# Side-chain replacements in a minibinder against a Bacteroidota protein

The target is a nucleotidyltransferase domain-containing protein from Bacteroidota.

Target sequence: MRDLILDKKHIDALCQEHKVENLYLFGSVLSENYNDSSDIDILVKFSPMDLYDYFDNYLSLKDALSQYFGKEVDLVEVQALKNPILIQSINTNKYQIYGRKNPEILV

Starting minibinder sequence: SRPRRRLKALLKKILKELEIQAKKLSAKEFFALFDSFHEQALAAIPKGNEELTRIVDSLFGFARVHYEALFAQ

Computed backbone of the complex, before any changes:
């Protein structure tokens, strides 16, 4: 986290292009043990879209975020989360980088 | 990449079939089919490809919310 550049205008444009409703950092990037070799865990909530566009949109977003950060991105969509321990951990320790503030994002 | 193109083609066919069957099946029958297609898509991924596995799981998670809303009406 401390070494990441978060240019609001670039992130906003990238998210708008990819039908993103909310975007968060989570996991090790927010810890003191994060380093240059670490992957970046990113949680996304997509706005409604044509399901036929989903595969390409997901890949395009993942690739664009990896290019922006210069690191491998592990992209996870909110509706794909099933592990309640992981969900609770993310709800406790996440950092929103795009979208409207909503303290009750994950169910 | 060739695995991505093949998987994308399979997913497109699955999504089309789900769209058709949502108009014909009960919710119970539909989600049984939905889950079987999810397994079929995962089986088409080269072993050890975590990226494609995450994408497929994410797509089916997103699609499940869509169809759950559809059947709730």

All structures here are computed, and every effect on binding is an estimate that no experiment has tested.

## Helix 1 and the target's helical face

Problem: The starting design is the first template. How does it respond to L15F, in helix 1?

Solution: L15F is predicted to destabilize the complex and is set aside. Binder Leu15 touches target Leu51 and Tyr52, whereas phenylalanine touches only Leu51. The ring may be too bulky to settle here.

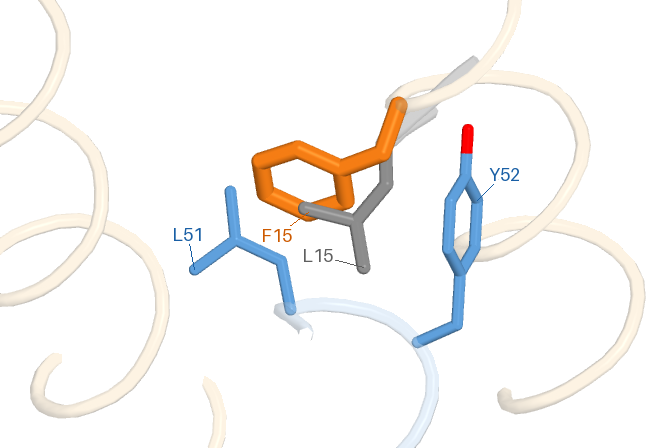
L15F beside target Leu51 and Tyr52, with the old side chain gray, the new one orange and target residues blue. These views use one predicted model apiece and draw its polar contacts as dashes; the text counts only contacts that most of the models share.

Problem: What does L7M, earlier in the same helix, do?

Solution: Predicted affinity rises, and this mutant becomes the template. Both side chains rest against target Phe55, but flexible methionine may fit the ring better. Elsewhere, binder Arg4 gains a salt bridge to target Asp63 while nearing the like-charged Lys62, and binder Glu51 meets target Leu59.

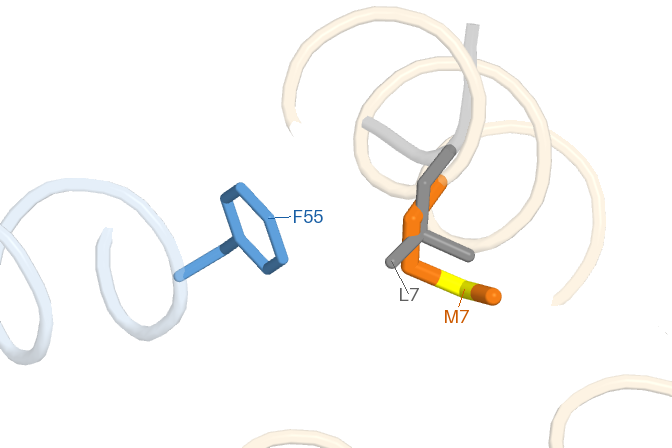
L7M beside target Phe55.

Problem: How does K8V, also in helix 1, fare?

Solution: It is predicted to be strongly deleterious, so binder Lys8 stays. Lysine lies against target Phe55 and forms a salt bridge with Asp56; valine keeps only the Phe55 contact. Losing that charge pair probably matters, even though binder Lys12 picks up target Asp56.

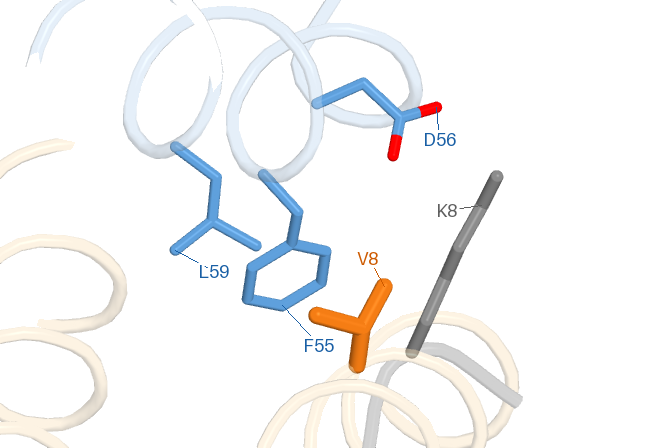
K8V with target Phe55, Asp56 and Leu59.

## Helix 3 and the target's aromatic and acidic residues

Problem: S58T adds a methyl group in helix 3. What follows?

Solution: By the model, the mutant is far less likely to bind, and it is dropped. Binder Ser58 nestles against target Tyr54 and Tyr58, while threonine loses Tyr54. Branching next to the backbone may be awkward in this space.

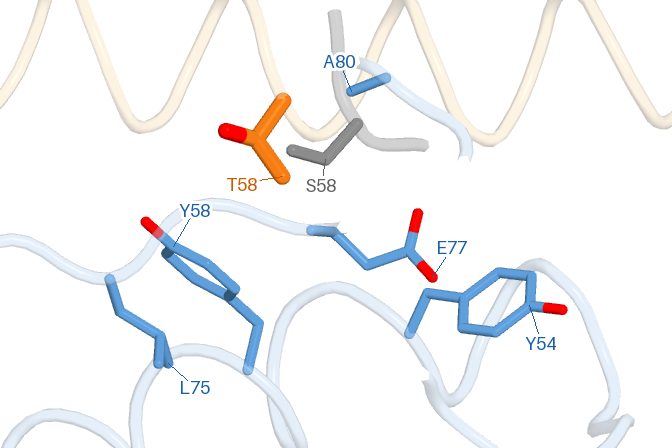
S58T among target Tyr54, Tyr58, Leu75, Glu77 and Ala80.

Problem: What comes of reversing a helix 3 charge with E50R?

Solution: The replacement is predicted to stabilize the complex and joins L7M in the template. Binder Glu50 has no lasting target contact, but arginine forms salt bridges with target Asp39 and Asp74. A positive charge appears to complement this acidic patch.

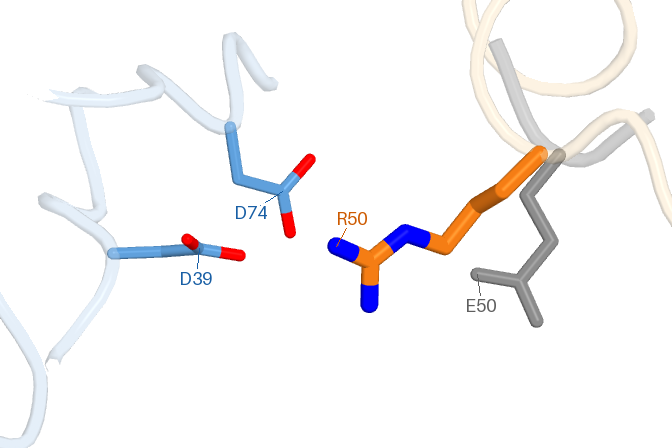
E50R with target Asp39 and Asp74.

Problem: How does I55Y, further along helix 3, compare with the template?

Solution: Predicted affinity falls, and binder Ile55 is retained. Both residues contact target Phe55, Tyr58 and Leu59, and tyrosine adds a hydrogen bond to the Phe55 backbone. However, binder Met7, Lys8 and Lys12 each lose packing, suggesting that the larger ring disturbs how helix 1 sits.

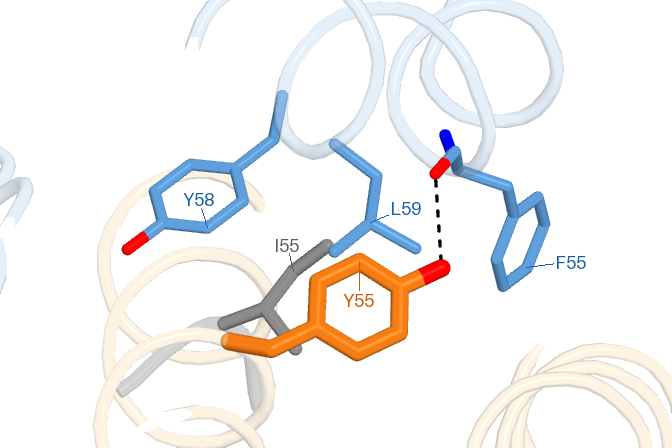
I55Y against target Phe55, Tyr58 and Leu59.

## Around the target's tyrosines and Lys62

Problem: Back in helix 1, what is the effect of K16N?

Solution: It is predicted to be neutral and is not adopted. Binder Lys16 hydrogen-bonds to target Tyr52 through its backbone. Asparagine also bonds to that tyrosine and leans against it, apparently an even exchange.

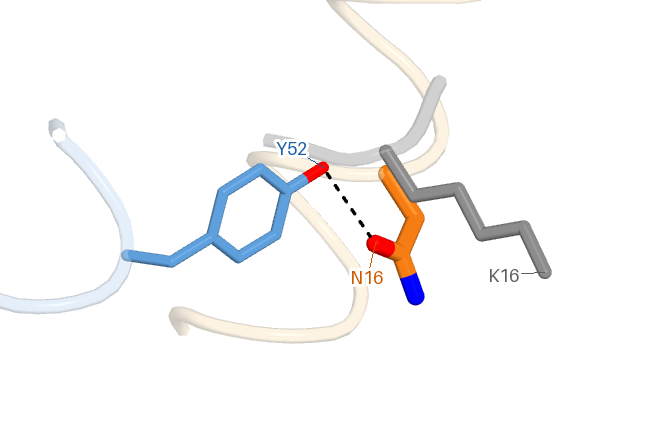
K16N beside target Tyr52.

Problem: What happens when S58F puts a ring in helix 3?

Solution: S58F is predicted to be deleterious, leaving the template as it is. Phenylalanine keeps serine's contacts with target Tyr54 and Tyr58 and extends to Val76, Glu77 and Ala80, but binder Glu51 loses its packing against target Lys62. Making room for the ring may cost more than the added contacts return.

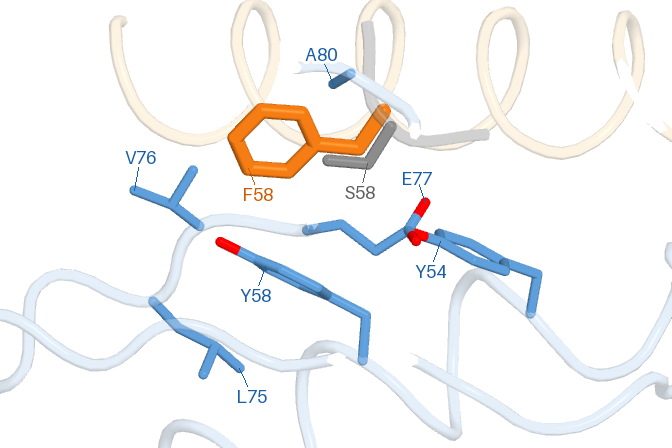
S58F among target Tyr54, Tyr58, Leu75, Val76, Glu77 and Ala80.

Problem: E51Y removes a charge from helix 3. What is the result?

Solution: Predicted affinity holds about level, and binder Glu51 stays. Glutamate touches target Leu59 and pairs with Lys62, but sits near the like-charged Asp63. Tyrosine lies against target Lys62 and hydrogen-bonds to Asp39, so gains and losses plausibly cancel.

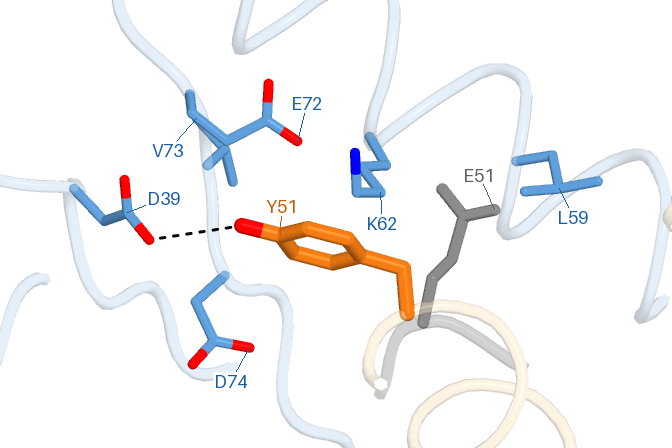
E51Y with target Asp39, Leu59, Lys62, Glu72, Val73 and Asp74.

Problem: How does the binder respond to L59H in helix 3?

Solution: The model finds the mutant about as likely to bind, so the template stands. Like binder Leu59, histidine contacts target Tyr54, and it adds a hydrogen bond to the backbone of target Leu51. That bond may only repay the cost of taking a polar ring out of water.

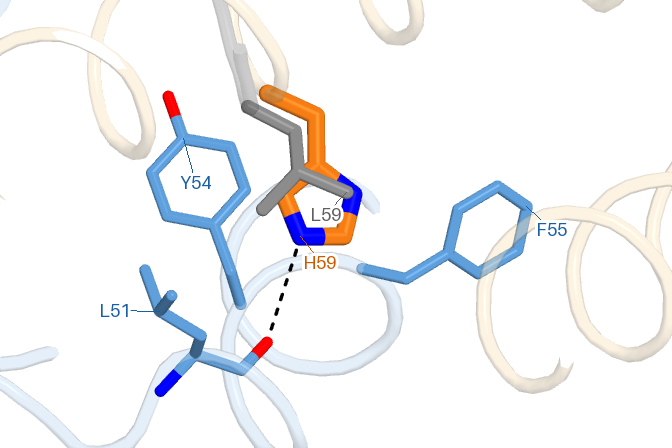
L59H with target Leu51, Tyr54 and Phe55.

Problem: What does removing a helix 3 side chain with S58G do?

Solution: S58G is predicted to be beneficial and is carried forward with L7M and E50R. Serine's packing against target Tyr54 and Tyr58 gives way to a hydrogen bond from the glycine backbone to Tyr54, and binder Arg50 now presses against target Asp74. Glycine usually weakens a helix, but here it may allow a closer approach.

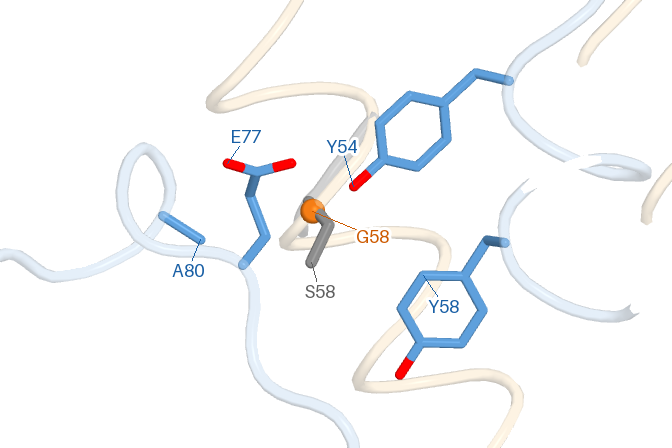
S58G among target Tyr54, Tyr58, Glu77 and Ala80.

## Helix 1 along the target from Leu51 to Asp63

Problem: How does shortening a helix 1 side chain with L15A turn out?

Solution: The predicted effect is neutral, and binder Leu15 remains. Alanine keeps target Leu51 but loses Tyr52, as do binder Lys16 and Glu19. New contacts, including a salt bridge from binder Lys12 to target Asp56, may compensate. Set beside L15F, this suggests that extra bulk matters more here than losing Tyr52.

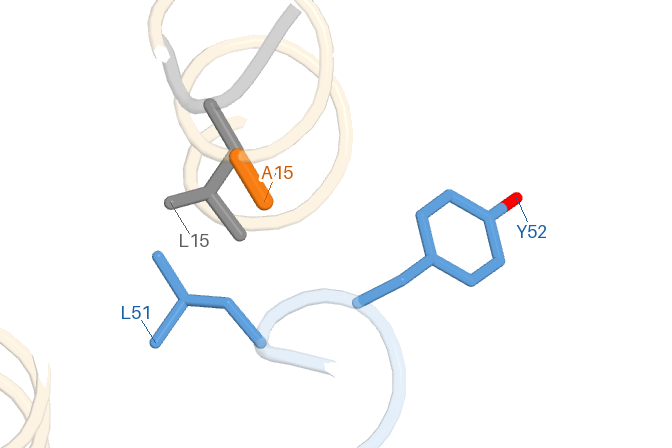
L15A beside target Leu51 and Tyr52.

Problem: What is the outcome of K8F in the same helix?

Solution: Predicted affinity falls sharply, and the mutant is discarded. Phenylalanine preserves lysine's packing against target Phe55 and Asp56 but cannot form the salt bridge. K8V shares that loss, which points to the positive charge as the important feature of binder Lys8.

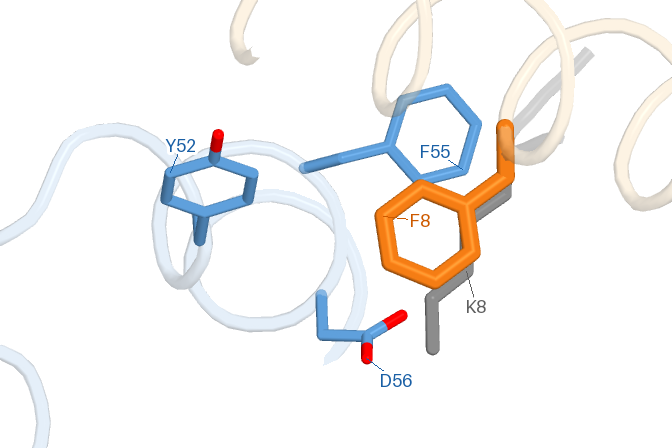
K8F with target Tyr52, Phe55 and Asp56.

Problem: R4E reverses a charge near the start of helix 1. How does it fare?

Solution: The predicted stability of the complex is essentially unchanged, and binder Arg4 is kept. Arginine touches target Leu59 and pairs with Asp63, though close to the positive Lys62. Glutamate instead touches target Phe55, perhaps shedding an attraction and a repulsion together.

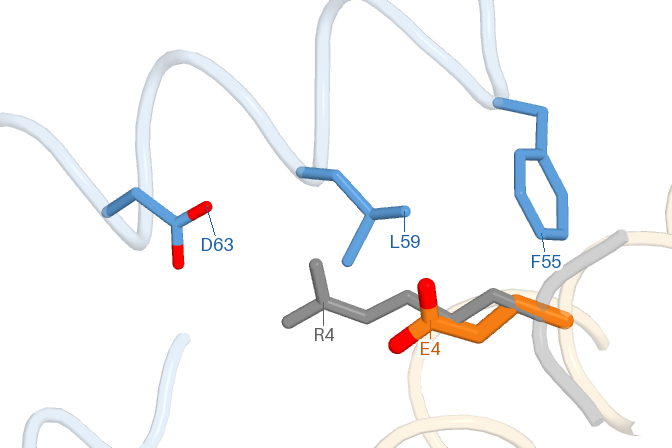
R4E with target Phe55, Leu59 and Asp63.

## Nonpolar and charged contacts of helix 3

Problem: What does L52Y do in helix 3?

Solution: The mutant is less likely to bind, by the model, so binder Leu52 stays. Either residue contacts target Phe55, which leaves the result unexplained locally. The cause may be indirect, since binder Arg50 loses its salt bridge to target Asp39 and its packing against Asp74.

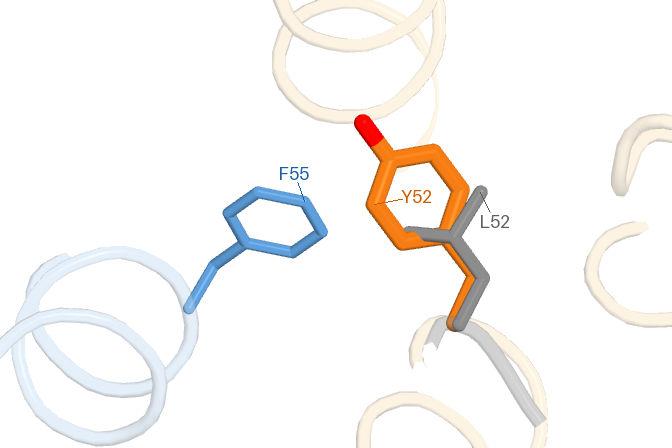
L52Y beside target Phe55.

Problem: What follows when R50K exchanges one basic residue for another?

Solution: R50K is predicted to be neutral, and the template keeps arginine. Lysine retains the salt bridge and packing with target Asp74 but no longer pairs with Asp39. A positive charge at Asp74 may therefore supply most of this position's benefit.

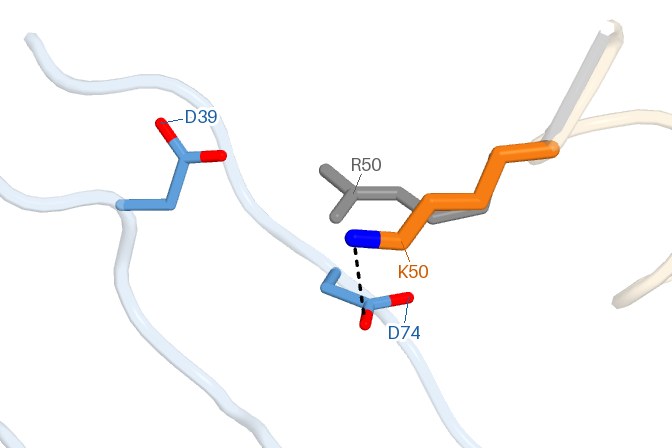
R50K with target Asp39 and Asp74.

Problem: How does the binder take L59F in helix 3?

Solution: Predicted affinity hardly moves, and the replacement is left out. Phenylalanine rests against target Tyr54 as leucine does. Histidine also keeps that contact, so the position seems to accept varied side chains that reach the tyrosine.

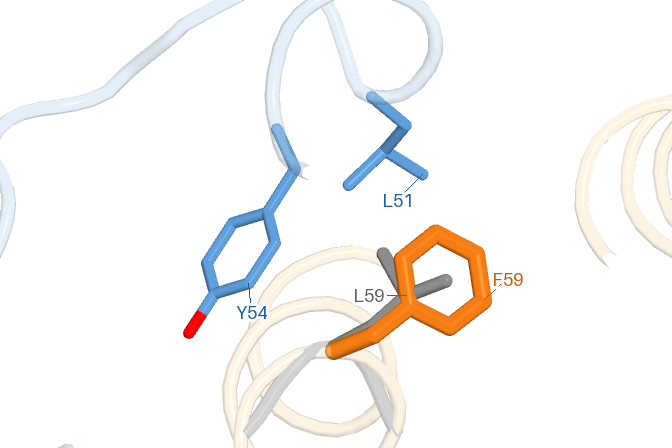
L59F beside target Leu51 and Tyr54.

Problem: What results from the helix 3 charge reversal E51R?

Solution: It is predicted neither to stabilize nor to destabilize the complex, so binder Glu51 remains. Arginine still lies against target Leu59 and Lys62, but now shares the lysine's charge and pairs with target Glu72 instead. With either charge, attraction appears to be offset by repulsion.

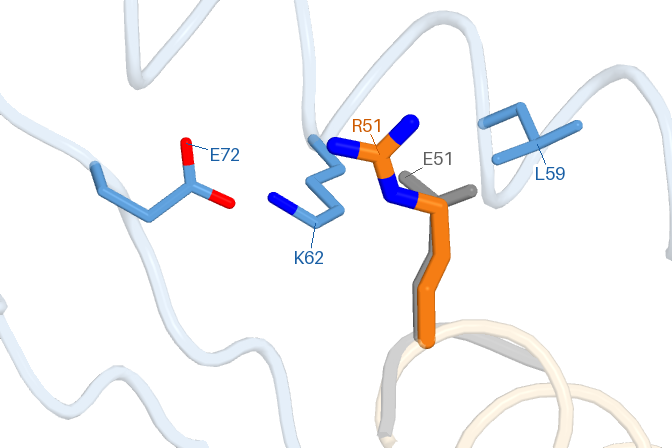
E51R with target Leu59, Lys62 and Glu72.

## The whole interface

The best design of the series is L7M/E50R/S58G. Its predicted affinity is far above that of the starting design, and its interface is modeled with confidence.

Final sequence: SRPRRRMKALLKKILKELEIQAKKLSAKEFFALFDSFHEQALAAIPKGNRELTRIVDGLFGFARVHYEALFAQ

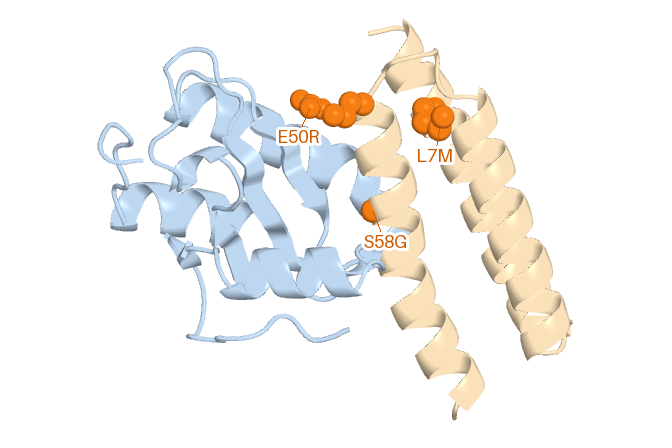
The whole final complex, with the target pale blue, the binder pale orange and the L7M/E50R/S58G replacements as orange spheres.

The predictions favor a binder that covers the target's Leu51, Tyr52, Tyr54, Phe55 and Tyr58 with nonpolar side chains, mostly of moderate size. Binder Met7, Leu11, Leu52 and Ile55 surround target Phe55, with methionine preferred to leucine at position 7. Binder Phe62 makes broad contact from target Phe46 to Tyr54, although no mutant tests it.

They also favor lysine at binder position 8, facing target Asp56, and arginine or lysine at binder position 50, facing target Asp74. At binder position 58, next to target Tyr54, glycine is the best residue tried. Binder positions 4, 16, 51 and 59 tolerate the replacements examined, and position 15 accepts alanine.

By the model, the things to avoid in the binder are an uncharged hydrophobic residue at position 8, threonine or phenylalanine at 58, and bulky aromatic rings at 15, 52 and 55, even where they add contacts.